The starting design is a 92-residue helical minibinder set against a phage tail protein from Paracoccaceae. Its first helix lies across the target's strands and neighbouring loops, with support from the loop that follows and from the third helix.

Target sequence: MKRSLMRWALTLEGPVSVPDGAGGAIAGWQARGVVHASLEPLTGREALAGAAGVSRVPYRIIVAAAPEGAPSRPGPRDRFRHGTRVFEILAVSAVGAAGQFLECRAIEEVTV

Starting design: MELTPKEEYESLLSTLYNIAVQALYGILGIDYEDEDEISEEDIKRIRKIQAQLPKLAEEALKKYPDVLNEEVSEKAYDYMEKVVEKLIKENQ

Backbone model:
């Protein structure tokens, strides 16, 4: 059994507009579910240039494929959160012979 | 900002469904690394079982209504492994 490869409980967050109290709105995030995921940094691969004092670390994040349209199904405008760590999703593709998993390519920005 | 009651229900249900799918594939020993090892016959069987998971998620919601909490989600996972294993045996 390979359940241990999906040990990280991540909160999936989607973008929302949040009222700013002045009649407008600002971008915000809303939790849509918790997923158990494998979380693999892509070491020795494409390192993205970031602003001074910020490192951009690419990740391969694998989750079970929720049905199309489900709130806990990650999409390219979503992000994952684990505590203070945030992983911005750049791309999502189905993997596995039955399409039973989603591979989420993500970026974590780390202040150094 | 708080979810509406409908949004909260949908998020909780979707979280429990995701847990059920992960439990199904974990018990069957199927993961993303086994892409070429699953026959069409096995895929059909898996899809038949997977179609029953929404009902299990609804039932689990009664036990774990606060599943967006990480600690609760871990307990829900343990529960879901047991009920999904039973479902698999019932559908052999």
């Amino acid at each position: 059994m390979k359940r241990s490869l999906m040990r990280w409980a991540l909160t999936l967050e989607g973008p929302v507009s949040v009222p700013d109290g002045a009649g407008g709105a600002i971008a915000g995030w809303q939790a849509r579910g918790v997923v158990h995921a494998s979380l693999e940094p892509l070491t020795g691969r494409e390192a993205l240039a970031g602003a001074a004092g910020v490192s951009r670390v690419p990740y391969r994040i694998i989750v079970a494929a929720a049905p199309e349209g489900a709130p806990s199904r990650p999409g390219p405008r979503d992000r994952f959160r684990h505590g203070t760590r945030v992983f911005e999703i750049l791309a999502v593709s189905a993997v596995g012979a039955a399409g039973q998993f989603l591979e989420c390519r993500a970026i974590e920005e780390v202040t150094v | 900002m708080e979810l509406t009651p409908k949004e909260e229900y949908e998020s909780l249900l979707s979280t429990l469904y995701n847990i059920a799918v992960q439990a199904l594939y974990g018990i069957l020993g199927i993961d993303y690394e086994d892409e070429d090892e699953i026959s069409e016959e096995d895929i059909k069987r898996i899809r038949k079982i997977q179609a029953q998971l929404p009902k299990l998620a609804e039932e689990a919601l009664k036990k774990y209504p606060d599943v967006l909490n990480e600690e609760v989600s871990e307990k829900a996972y343990d529960y879901m492994e047991k009920v999904v294993e039973k479902l698999i045996k019932e559908n052999q």

On the first helix, Thr15 and Gln22 hydrogen-bond to the backbone of target Val34 and His36, while Tyr25 rests against target Gln100 and Phe101. All structures and binding effects described here come from computation, not experiment. Each design is compared with the baseline, the best design up to that point.

## Design 1: positions 34, 73 and 77

Changing aspartate 34 to leucine, serine 73 to alanine and tyrosine 77 to glutamate leaves predicted affinity about level. Tyr77 packs against target Arg3 and His36, whereas Glu77 hydrogen-bonds to His36. Ala73 loses serine's contact with that histidine, and position 34 makes no steady contact either way. With a few contacts added elsewhere, gains and losses may cancel. The baseline stays.

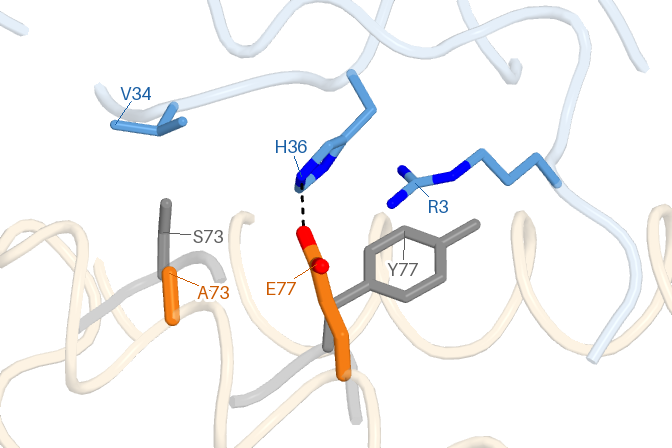
Tyrosine 77 to glutamate and serine 73 to alanine, with old side chains gray, new ones orange and target Arg3, Val34 and His36 blue. Only one of the repeated predictions is pictured each time, with dashes for its possible hydrogen bonds; the text follows the consensus of the predictions, so the two can differ.

## Design 2: positions 11, 22 and 30

Serine 11, glutamine 22 and isoleucine 30 each change to glutamate, and the design is expected to be a weaker binder. No reliable pose emerges. In the baseline, Ser11 touches target Arg32, and Gln22 bonds to the backbone of target His36. Glutamate lacks glutamine's hydrogen-bond donor and is costly to bury, which may matter, but the three effects cannot be separated.

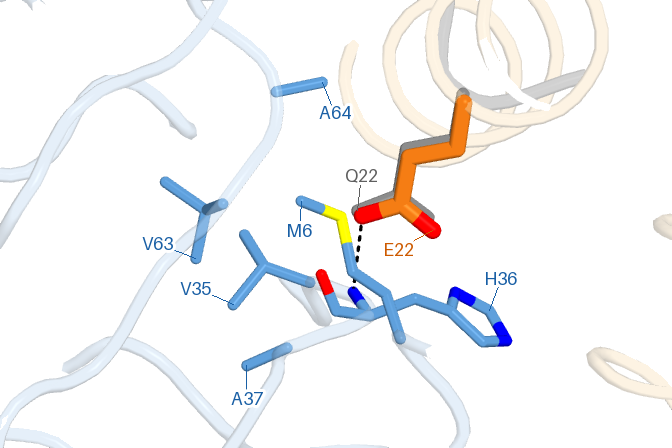
Glutamine 22 to glutamate, near target Met6, His36 and Ala64.

## Design 3: positions 22, 32 and 74

With glutamine 22 to isoleucine, tyrosine 32 to proline and glutamate 74 to asparagine, predicted affinity rises. Ile22 trades the bond to target His36 for packing against target Met6 and Ala64. Pro32 keeps tyrosine's contacts with target Ile62 and Phe101 and swaps Arg60 for Met6, while Asn74 stays peripheral. Nonpolar side chains plausibly suit this greasy patch, though no single substitution can claim the gain. This becomes the baseline.

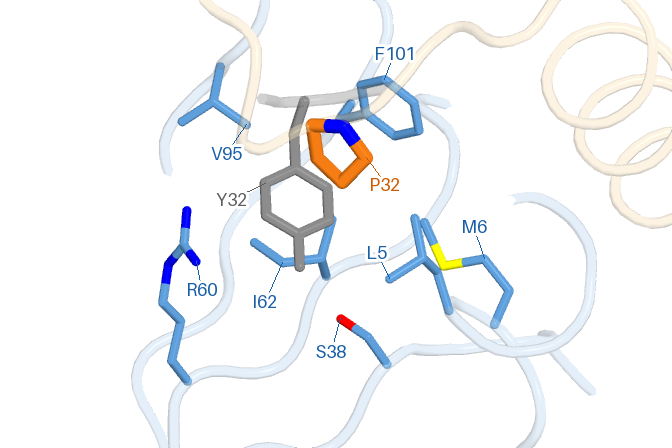
Tyrosine 32 to proline, beside target Met6, Arg60, Ile62 and Phe101.

## Design 4: positions 22 and 26

Substituting isoleucine 22 to arginine and glycine 26 to glutamate is expected to reduce affinity. The model cannot place this binder with confidence. Arg22 would bring a long, charged side chain to the patch around target Met6 and Ala64, a likely mismatch, although Glu26 could also contribute. Neither is kept.

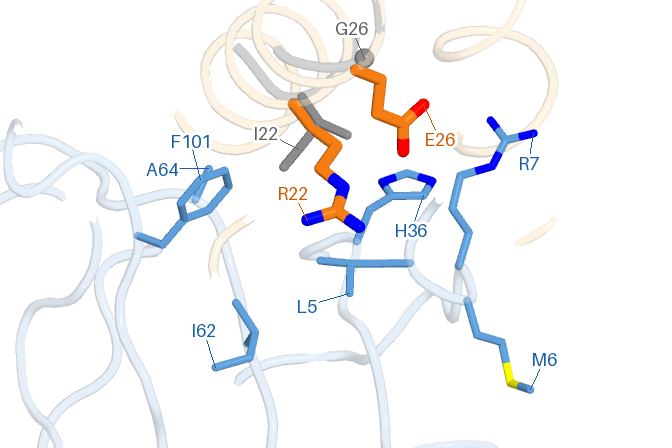
Isoleucine 22 to arginine and glycine 26 to glutamate, with target Met6, Arg7, His36 and Ala64.

## Design 5: positions 3, 17 and 25

Predicted affinity falls with leucine 3 to serine, tyrosine 17 to methionine and tyrosine 25 to histidine. Ser3 only grazes target Gln30, where leucine packs, and Met17 loses tyrosine's contact with target Pro67. His25 still meets target Gln100 and Phe101, but binder Ile30 no longer does. Thinner packing at several sites may explain the decline, and the baseline holds.

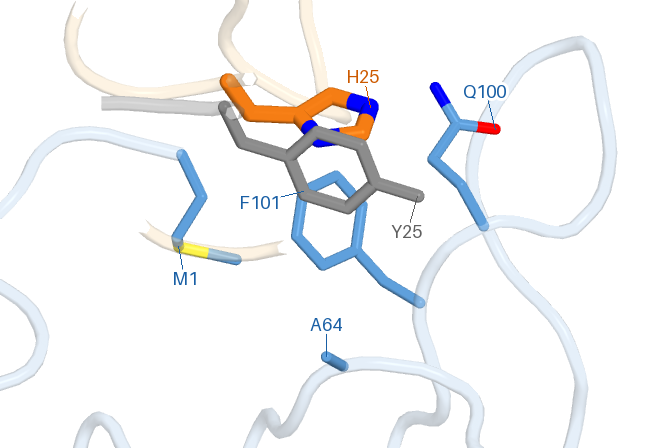
Tyrosine 25 to histidine, next to target Gln100 and Phe101.

## Design 6: position 29

Glycine 29 to tyrosine, on its own, is expected to give a weaker binder. Gly29 has no steady target contact, yet the variant has no dependable pose, so contacts do not explain the result. Perhaps the loop needs glycine's backbone freedom or lacks room for a ring. Glycine stays.

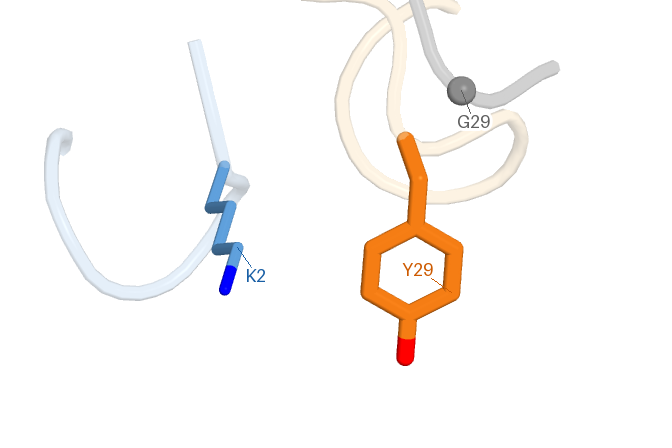
Glycine 29 to tyrosine, with target Lys2.

## Design 7: positions 1, 14 and 26

Together, methionine 1 to histidine, serine 14 to alanine and glycine 26 to aspartate lower predicted affinity. The pose becomes uncertain. In the baseline, the Met1 backbone bonds to target Gln30, and Ser14 packs on target Pro71 and hydrogen-bonds with Ser72. Alanine removes the hydroxyl, a possible cause that this combination cannot isolate. The baseline is unchanged.

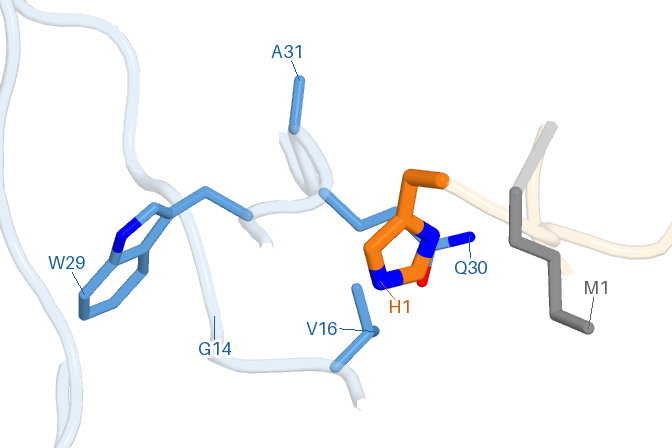
Methionine 1 to histidine near target Trp29, Gln30 and Ala31, with the variant laid onto the earlier design's pose.

## Design 8: position 36

Aspartate 36 to tyrosine is expected to reduce affinity. Asp36 only brushes target Ala97, and Tyr36 finds no steady partner. Elsewhere, hydrogen bonds appear to target Met1 and His36, while binder Ile30 loses its packing on target Gln100 and Phe101. The cost may be indirect, through a rearranged binder loop. Aspartate is retained.

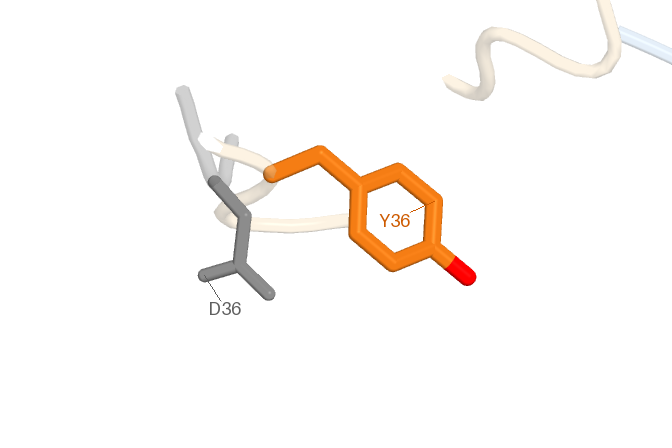
Aspartate 36 to tyrosine, with no target residue close enough to draw.

## Design 9: positions 11, 19 and 25

After serine 11 to asparagine, isoleucine 19 to alanine and tyrosine 25 to lysine, predicted affinity falls sharply. No credible pose is found. All three original residues engage the target: Ser11 bonds to the Arg32 backbone, Ile19 packs on His36, and Tyr25 lies against Gln100 and Phe101. Disturbing so much of the first helix at once probably undermines its fit, and the design is dropped.

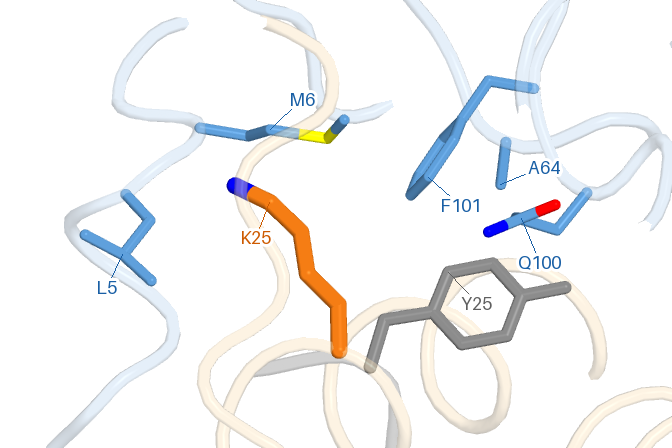
Tyrosine 25 to lysine, near target Ala64, Gln100 and Phe101.

## Design 10: positions 26 and 35

Glycine 26 to aspartate with glutamate 35 to aspartate is expected to enhance affinity. Asp35 packs against target Gly96 and Ala97, where glutamate has no steady contact in the baseline. Gly26 skims target Lys2, while Asp26 lightly touches target Arg3, whose positive charge may attract it. Asp26 also appears in design 7, so its presence alone does not settle the outcome. Both substitutions enter the baseline.

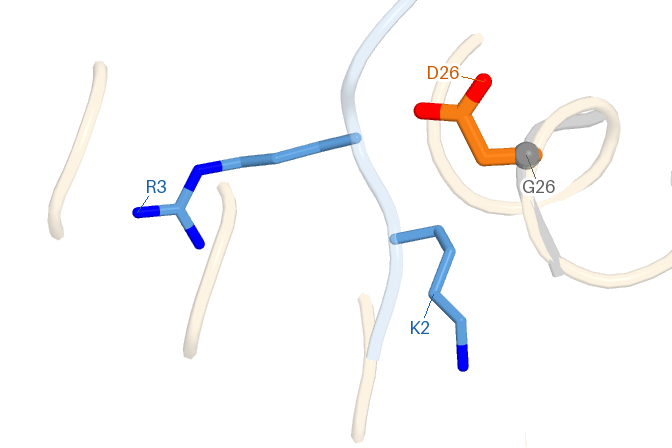
Glycine 26 to aspartate, beside target Lys2 and Arg3.

## Design 11: positions 1, 10 and 23

Methionine 1 to glycine, glutamate 10 to isoleucine and alanine 23 to histidine yield what is expected to be a stronger binder. The pose shifts. Gly1 makes a backbone bond to target Gln30, which Met1 lacks in the current baseline. Ile10 packs on target Pro71, a nonpolar ring that glutamate hardly reaches, and His23 makes no steady contact. Binder Asn18 and Ile19 gain packing, while Ser14 loses some of its hold. The benefit may lie in this overall reseating, and all three substitutions carry forward.

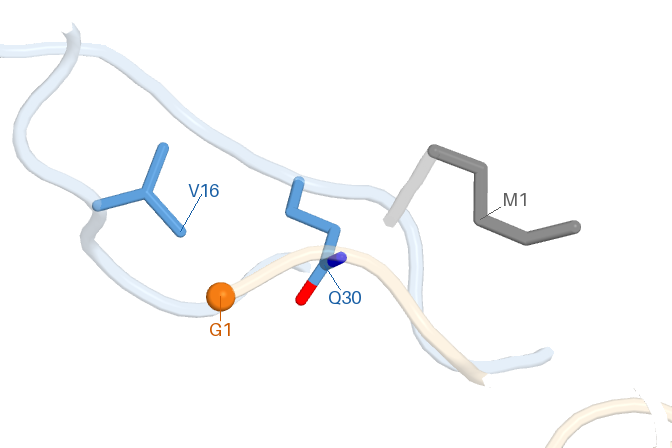
Methionine 1 to glycine near target Val16 and Gln30, with the old binder laid onto the new pose.

## Design 12: positions 18, 26 and 77

A much weaker binder is expected from asparagine 18 to isoleucine, aspartate 26 to tyrosine and tyrosine 77 to glutamine. Its placement is unresolved. In the baseline, Asn18 packs on target Ala64, Asp26 now forms a salt bridge with target Arg3, and Tyr77 bonds to the backbone of target Met6. Losing the charge pair while altering the other two sites may be too much. The baseline stands.

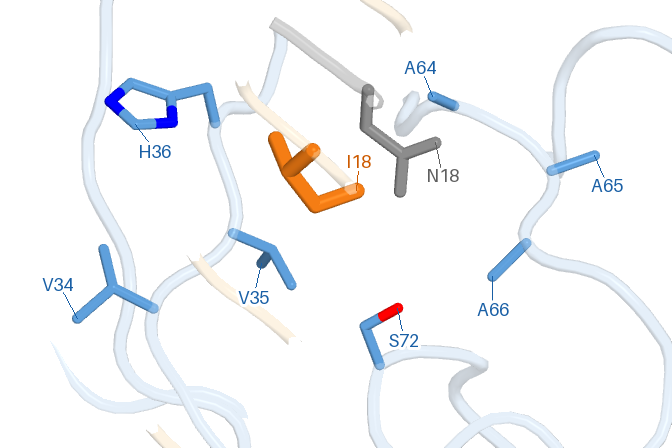
Asparagine 18 to isoleucine, among target Val34, His36, Ala64 and Ser72.

## Design 13: position 70

Predicted affinity rises with glutamate 70 to isoleucine. Glu70 hydrogen-bonds to target His82, whereas Ile70 packs against target Ala9, Leu10 and Val34. This lone substitution accounts for the gain, suggesting that covering these nonpolar strand residues is worth more than the polar bond. Ile70 joins the baseline.

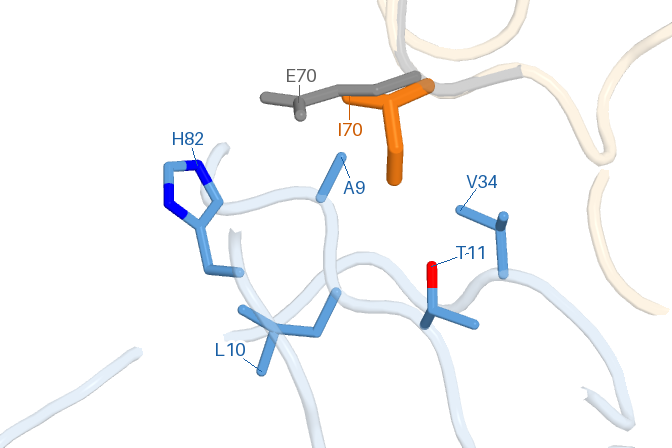
Glutamate 70 to isoleucine, with target Ala9, Leu10, Val34 and His82.

## Design 14: position 77

Tyrosine 77 to phenylalanine makes little difference to predicted affinity. The ring still packs on target His36, but the bond to the target Met6 backbone and the contact with target Arg7 disappear. Binder Asp26 exchanges its salt bridge for a bond to the target Ser4 backbone. The tyrosine hydroxyl seems dispensable, though the baseline keeps it.

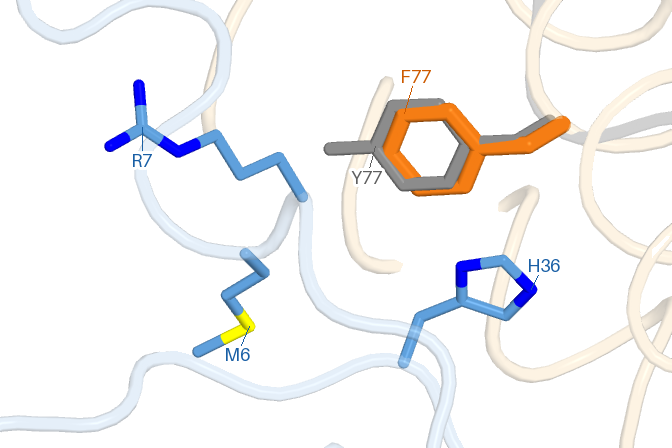
Tyrosine 77 to phenylalanine, beside target Met6, Arg7 and His36.

## Design 15: positions 3, 21 and 77

Leucine 3 to aspartate, valine 21 to phenylalanine and tyrosine 77 to histidine are expected to reduce affinity greatly. Asp3 bonds to target Gln30 in place of leucine's packing on target Arg32. Phe21 meets target Ala64 and Gln100 instead of Phe101, and His77 retains only target His36. The binder moves and Asp26 loses its salt bridge, possibly because the bulkier Phe21 displaces the helix. None of these is adopted.

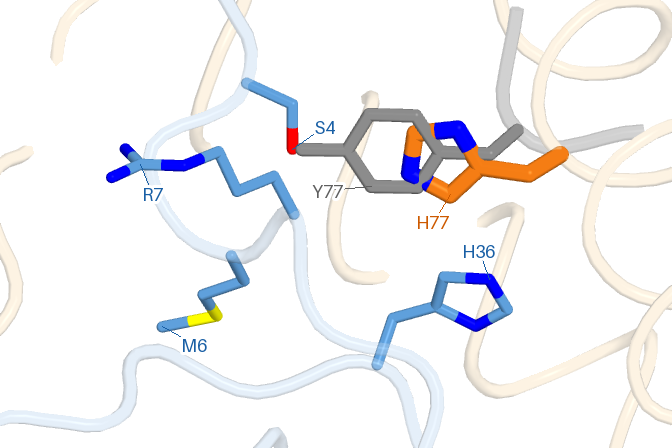
Tyrosine 77 to histidine, near target Met6, Arg7 and His36.

## Design 16: positions 15, 31 and 77

With threonine 15 to valine, aspartate 31 to valine and tyrosine 77 to tryptophan, predicted affinity falls steeply. The model offers no trustworthy pose. Valine resembles threonine in shape but lacks a hydroxyl to bond with the target Val34 backbone. Asp31 is only a marginal contact, while Trp77 may crowd target His36. Blame cannot be assigned to any one substitution, and the baseline remains.

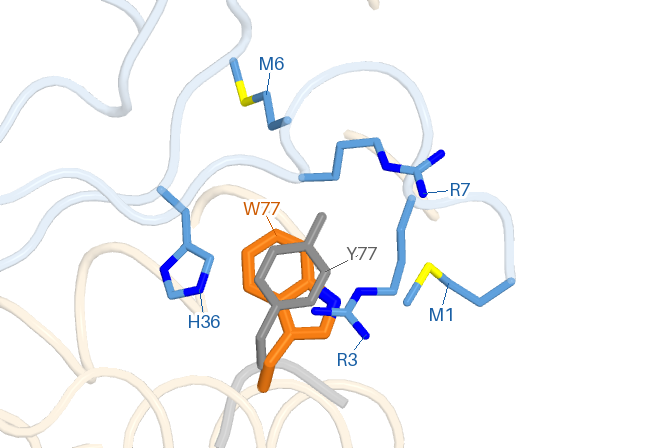
Tyrosine 77 to tryptophan, with target Met6, Arg7 and His36.

## What the target wants

The best overall is design 13, which carries the substitutions from designs 3, 10 and 11 as well. Its interface is confidently modelled, and it is expected to be a much stronger binder than the start.

Final design: GELTPKEEYISLLSTLYNIAVIHLYDILGIDPEDDDEISEEDIKRIRKIQAQLPKLAEEALKKYPDVLNIEVSNKAYDYMEKVVEKLIKENQ

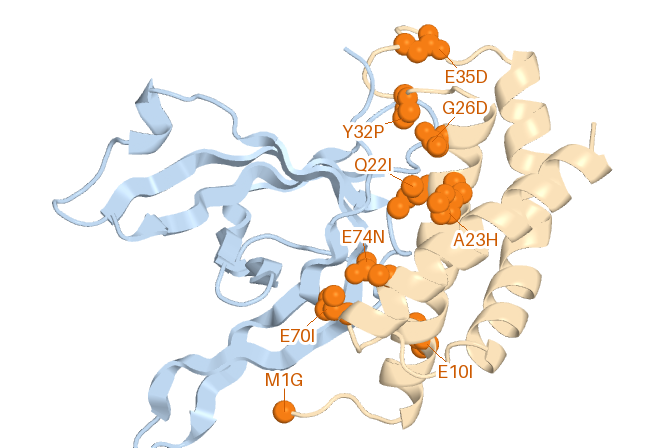
The final complex, with the target pale blue, the binder pale orange and side chains that differ from the start as orange spheres.

The predictions favor nonpolar packing, most clearly from isoleucine at binder position 70 against target Ala9, Leu10 and Val34. With less direct evidence, they favor Ile22 against target Met6 and His36, Ile10 on target Pro71, and Val21, Tyr25 and Pro32 around target Phe101. Position 77 lies on target His36 and accepts either tyrosine or phenylalanine.

Polar contacts complete the modelled interface. Small hydroxyl side chains at binder positions 11 and 15 bond to the backbone of target Arg32 and Val34. Acidic Asp26, Glu33 and Asp78 pair with target Arg3, Arg60 and Arg7, respectively.

The predictions disfavor tyrosine at binder loop positions 29 and 36, although neither is a close contact. More tentatively, since these were tried only in combinations, they argue against charge at 22, extra bulk at 21, and giving up the hydroxyl at 11 or 15 or the tyrosine at 25.